The target is an N-acetyltransferase, or possibly one domain of it: MRAFFLKTDRLGFSTWQTTDINLANSLWGEPAVTKFISANGLFSKEQVHDRLNKEIKSDQQYNVQYWPLFELKTNKHIGCCGLHPYDLDKKTYEIGFHLKSAYWGNGYATEAATAVIRYAFDQLKSKNLFAGHNPKNVASKNLLLKLGFKYSHDEFYEPTGLNHPSYFYK

The starting design is an 85-residue minibinder: MRIHVRVEINDAGMLEFRVTMGDRTQTVSYPREAIENLPPEQRRKAENGESFSLSLTEDEFKDLMRDFGVFPRIMRRLRGEPVSF

Co-folded model of the target and the binder:
Amino acid sequence: MRAFFLKTDRLGFSTWQTTDINLANSLWGEPAVTKFISANGLFSKEQVHDRLNKEIKSDQQYNVQYWPLFELKTNKHIGCCGLHPYDLDKKTYEIGFHLKSAYWGNGYATEAATAVIRYAFDQLKSKNLFAGHNPKNVASKNLLLKLGFKYSHDEFYEPTGLNHPSYFYK
Amino acid sequence: MRIHVRVEINDAGMLEFRVTMGDRTQTVSYPREAIENLPPEQRRKAENGESFSLSLTEDEFKDLMRDFGVFPRIMRRLRGEPVSF
């Protein structure tokens, strides 16, 4: 029933709909998921609703979002992976991925991100990709390096009080 | 509105830009090798370990940061726009 515009061996990519609030709550309402992506490690229900609307608006304006991911075998929602505009004049997008903790350790983030990188260069004609992470998020660091991202610089992020490493992929 | 940029080699040996516009500040740090991306006068100062400050228009700040790749992100942060991870 749900349409997928991009597929891997195990995963399907769809688009967020306003009716997906329960999926958004199950993802961004999970403290393990938000530990390194919010200032205090949590999203309120209002913040989840705002995040869903932001992703829908990004798709409407830029034809990209952090797309909801589904396991093809079970049709279960497992998280998101996709793109946000970073510098469209230089054809650069930011990549991101968030998985529900139940689906960690299966290579899904690597599989999804690999497909998104390919989509960005082949379909969007991207010239560069950007990514950043909370320095304590070792899993994201290791994944970005495995994917071929190269360290560029740190950005101080006041809400965490930490220097967040930033990377580019060409 | 003017953009104030403090440039220095910080205690970790990184090339640091502390950028202020109004009441907002954004700090970015690069490996010391990125000094080569600065214009000649600023490069000479940074190579000598000299800190300095600039008062810039937005276009001048864009030019300063041209070879660093972060101008749009810094401006979004200085304008108070949220950044997602």

The site lies mostly on the target's strands, taking in Y86, D87, E94, F130 and the run from Y151 to Y157. The binder's third strand pairs with that run, backbone to backbone, while its fourth helix and C-terminal tail lie alongside. All structures and binding outcomes here are in silico predictions, not measurements. Mutations always refer to the binder, and the contacts they make are with target residues.

The first step combines R76->Y and F85->Q. R76 only grazes the target's P85 and Y86, while F85, ending the tail, rests against I37, Y157 and H164 and hydrogen bonds through its backbone to H98. The pair is predicted to destabilize the complex severely. No reliable binding mode emerges, so although a polar glutamine may suit that largely nonpolar patch poorly, neither mutation can be singled out.

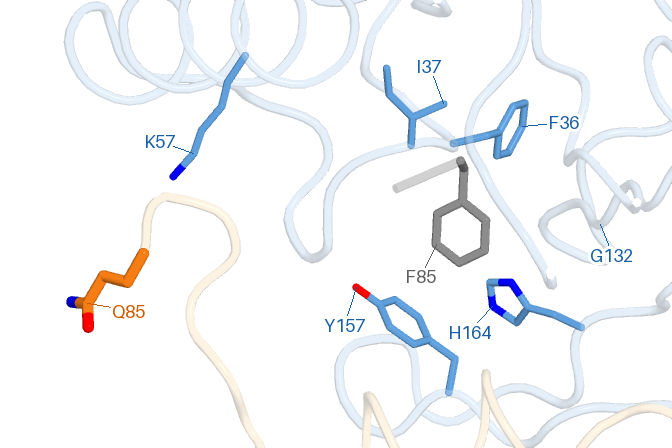
F85->Q, with the variant laid onto the earlier pose near target I37, Y157 and H164; in close-ups the old side chain is gray, the new one orange and target residues blue. The close-ups each come from a single predicted structure, whose polar contacts are dashed; the text counts only contacts that most of the models share.

Next comes R73->F, in the fourth helix, where the arginine lies against Y86, F130 and E155 and forms salt bridges with E94 and E155. This is predicted to destabilize the complex. Phenylalanine still touches Y86 and E155 but loses F130 and the salt bridges, and the tail shifts toward the target's W28 and F43. A ring probably cannot stand in for a positive charge beside these carboxylates.

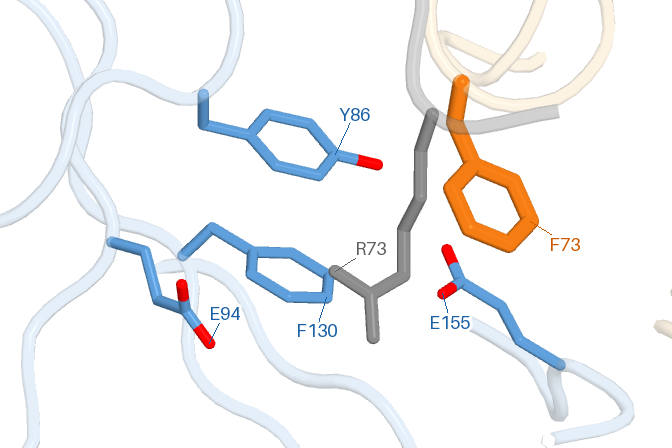
R73->F with target Y86, E94, F130 and E155.

P31->K and F85->I change a loop proline that sits on Y151 and the tail's ring beside I37, Y157 and H164. The predicted complex is less stable. Lysine keeps the Y151 contact, but isoleucine holds only I37. The thinner tail contact may matter, as may the loss of proline's rigidity.

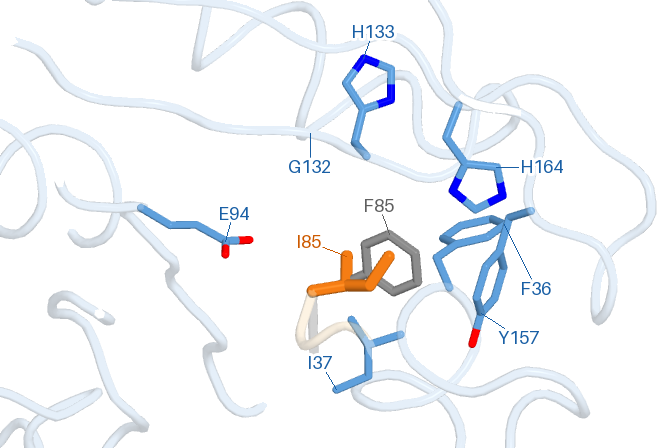
F85->I with target I37, Y157, H164 and neighbors.

S29->L, Y30->F and R76->A follow. S29 pairs its backbone with D154, Y30 leans on H153, and R76 is at the fringe. Together they are predicted to destabilize the complex. The strand keeps its contacts and leucine adds packing on D154, but A76 has no lasting partner, and both the R73 bridge to E94 and the tail's bond to H98 disappear. Those indirect losses could account for the result.

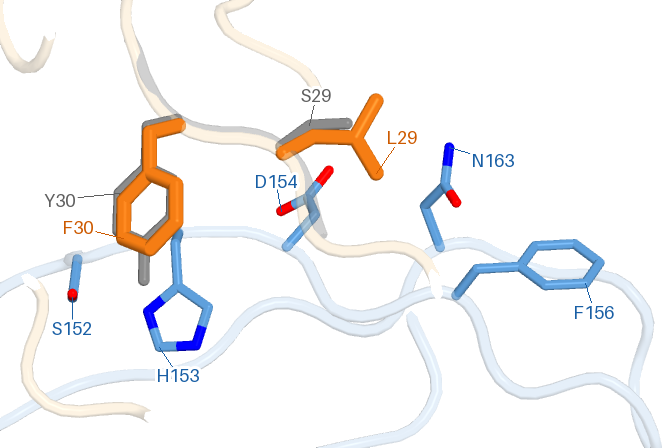
S29->L and Y30->F with target S152, H153, D154, F156 and N163.

R66->E reverses a charge in the third helix, where the arginine only brushes K90. The mutation is predicted to stabilize the complex, and this design becomes the current lead. E66 makes a salt bridge and a backbone hydrogen bond with K90. The likely gain is an attractive pair where like charges had been neighbors.

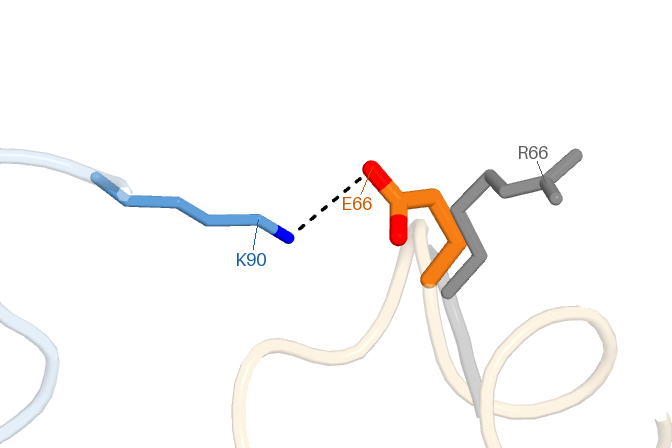
R66->E with target K90.

The next step brings L64->F, P82->D and F85->P. L64 has no persistent target contact, P82 skims the target's K54, and F85 now engages Y157, H164 and H98. The set is predicted to stabilize the complex further, and all three are carried forward. D82 forms a salt bridge with K54, proline keeps Y157 and H164 without the H98 bond, and F64 stays off the interface. The new charge pair is a plausible contributor, though it is not tested alone.

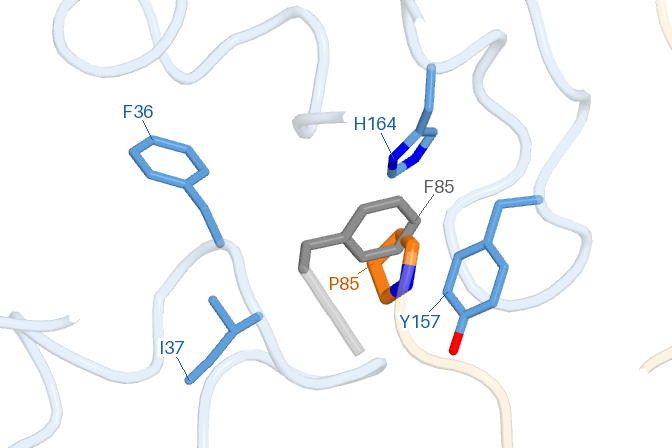
F85->P, with the old binder laid onto the new pose, near target F36, I37, Y157 and H164.

Y30->F, at the H153 contact, is now paired with P72->V, which sits against D87 in the fourth helix. Predicted stability rises, and both join the current lead. Each new residue keeps its predecessor's partner, so the contacts offer no explanation. Replacing proline may let the helix form more regularly.

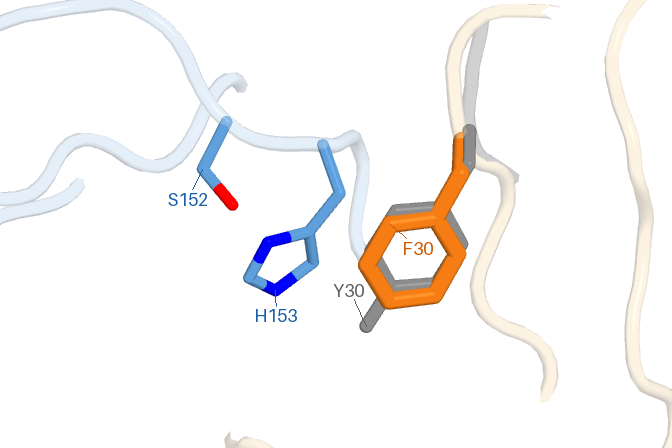
Y30->F with target S152 and H153.

Q26->L and E66->Q alter a strand residue that just reaches F156 and the glutamate paired with K90. They are predicted to destabilize the complex. Glutamine keeps the backbone hydrogen bond but not the salt bridge, L26 makes no lasting contact, and binder V28 slips off H153. This fits the idea that the charge at 66 matters, with the strand change as a possible second cause.

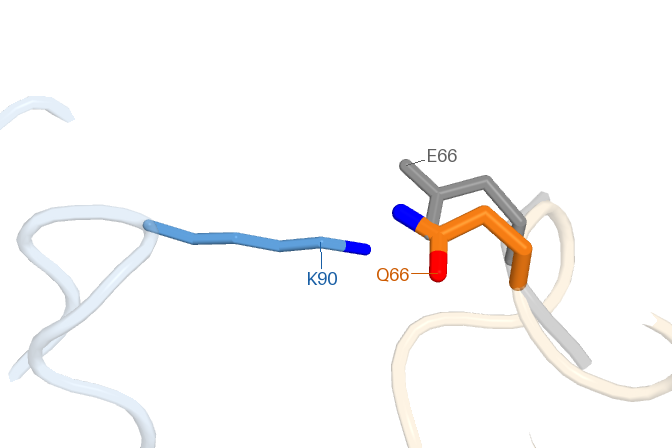
E66->Q with target K90.

G69->V adds a side chain to a loop residue whose backbone hydrogen bonds to Y86. Predicted stability is essentially unchanged, and the current lead stands. Valine preserves that bond and reaches F168, while binder V28 loses H153, so gain and loss may cancel.

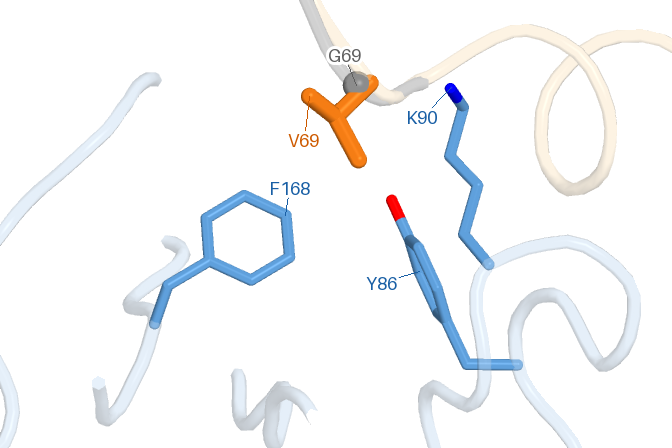
G69->V with target Y86, K90 and F168.

Then come T27->G, S29->I and D82->S. The first two residues pair their backbones with F156 and D154, and D82 bridges to K54. The combination is predicted to destabilize the complex. Strand pairing survives, but serine hardly reaches K54 and binder V28 leaves E155. The lost charge pair may be responsible, or glycine may loosen the strand.

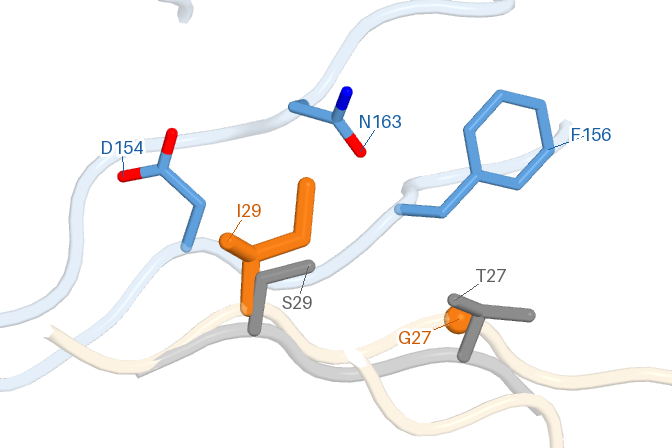
T27->G and S29->I with target D154, F156 and N163.

R77->V and P85->L replace an arginine that bridges to E155 and lies on Y157, and the tail proline against Y157 and H164. Predicted stability stays about level, and neither is kept. Valine makes no regular contact, while leucine moves to the target's I37 and forms a backbone hydrogen bond with the target's R51. Either the old contacts are dispensable or the relocated tail compensates.

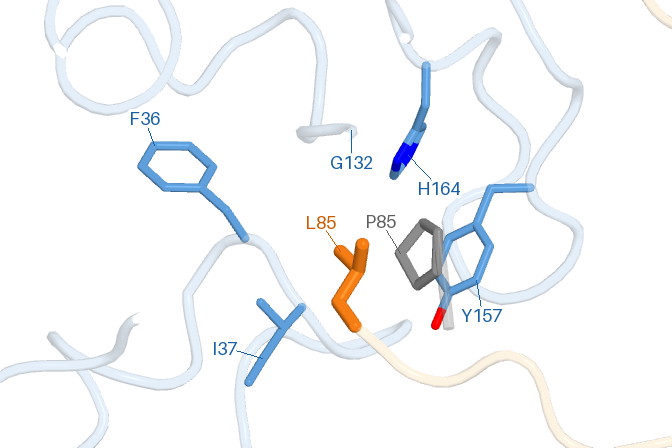
P85->L, with the old binder laid onto the new pose, near target F36, I37, Y157 and H164.

P31->L, V70->L and R76->F enlarge residues resting on Y151 and H153 and replace the arginine at the edge of the target's P85. A large destabilization is predicted. L31 keeps Y151, L70 adds Y86 to H153, and F76 finds no stable partner. Meanwhile the E66 bridge to K90, the G69 bond to Y86 and the V28 contact with E155 are lost, suggesting that extra bulk nudges the binder out of its seat.

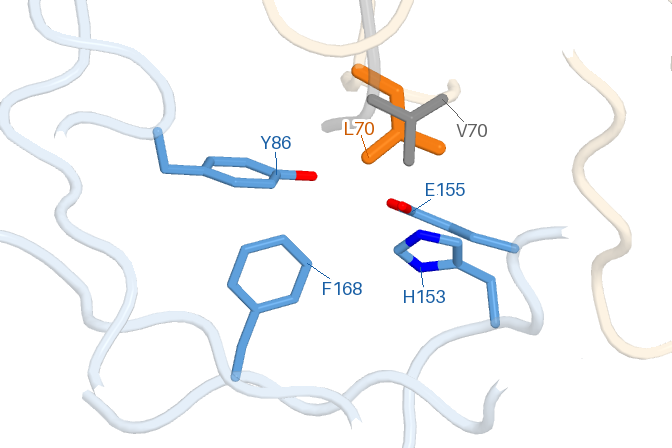
V70->L with target Y86, H153, E155 and F168.

In M14->K, F30->M and E66->A, the old residues respectively graze Y151, lean on H153 and pair with K90. These are predicted to destabilize the complex strongly. K14 gains a hydrogen bond to Y151 and a salt bridge with D154, and methionine still touches H153, but alanine scarcely meets K90. The new polar contacts apparently cannot offset losing the glutamate, the ring or both.

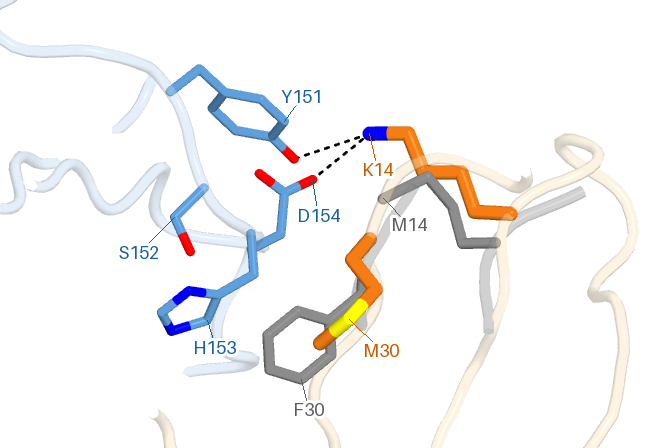
M14->K and F30->M with target Y151, S152, H153 and D154.

R73->E, R77->E and V83->L change the arginines that bridge to E155 and a tail valine lightly touching Y157. Predicted stability falls steeply. E73 hydrogen bonds to Y86 and H153 but sits close to E155, E77 approaches E158, and L83 has no steady partner. The G69 bond to Y86 and the tail proline's contact with Y157 also go. Repulsion from this acidic surface is the likeliest reason.

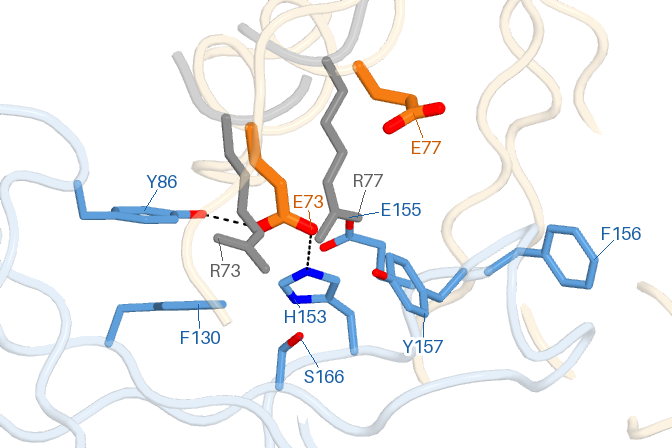
R73->E and R77->E with target Y86, F130, H153, E155 and Y157.

R73->I acts alone on the arginine that spans Y86, F130 and E155 and bridges to the last of these. It is predicted to destabilize the complex greatly. Isoleucine retains only Y86. Taken with the phenylalanine and glutamate variants, this suggests that the position needs both length and positive charge.

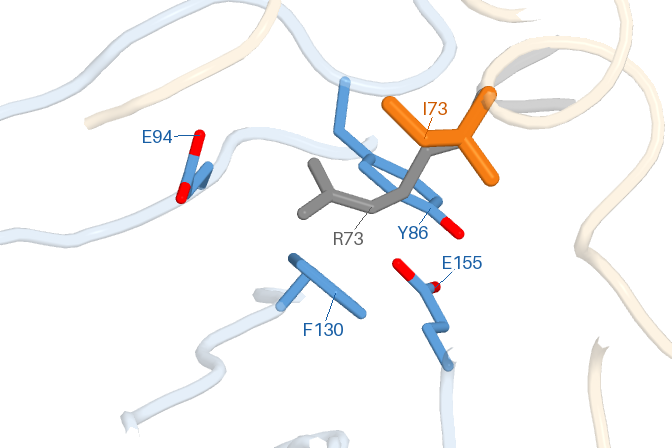
R73->I with target Y86, E94, F130 and E155.

The best design overall carries Y30->F, L64->F, R66->E, P72->V, P82->D and F85->P. Its interface is modelled with confidence, and its complex is predicted to be far more stable than the starting one: MRIHVRVEINDAGMLEFRVTMGDRTQTVSFPREAIENLPPEQRRKAENGESFSLSLTEDEFKDFMEDFGVFVRIMRRLRGEDVSP

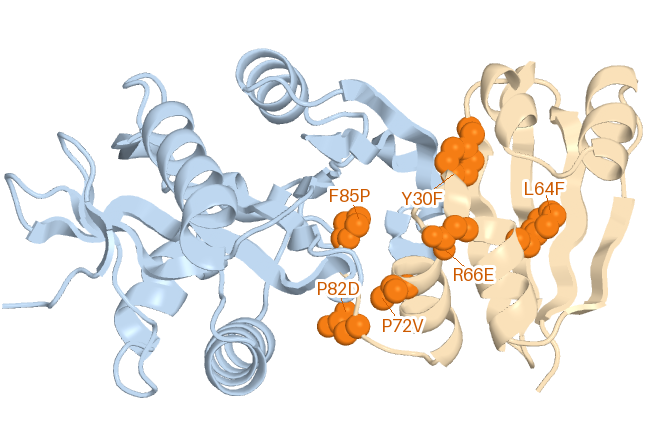
The whole final complex, with the target pale blue, the binder pale orange and side chains that differ from the start as orange spheres.

For this target, the predictions favor a binder strand whose positions 27 and 29 pair with the backbone of F156 and D154, with V28 and a ring at 30 against H153 and proline at 31 on Y151. The clearest side-chain preferences are arginine at 73, reaching across Y86 and F130 to E155, and glutamate at 66 facing K90. Aspartate at 82 beside the target's K54, compact valines at 70 and 72, and a nonpolar residue at 85 are also favored, though only on evidence from combined mutations. Position 69 accepts glycine or valine, both keeping the backbone bond to Y86, and R77 can be given up, at least alongside leucine at 85.

The predictions argue against hydrophobic substitutes at 73, acids facing E155 and E158, and loss of the negative charge at 66. They also caution against an aromatic at 76 or extra bulk at 70, though those appear only in company with other changes.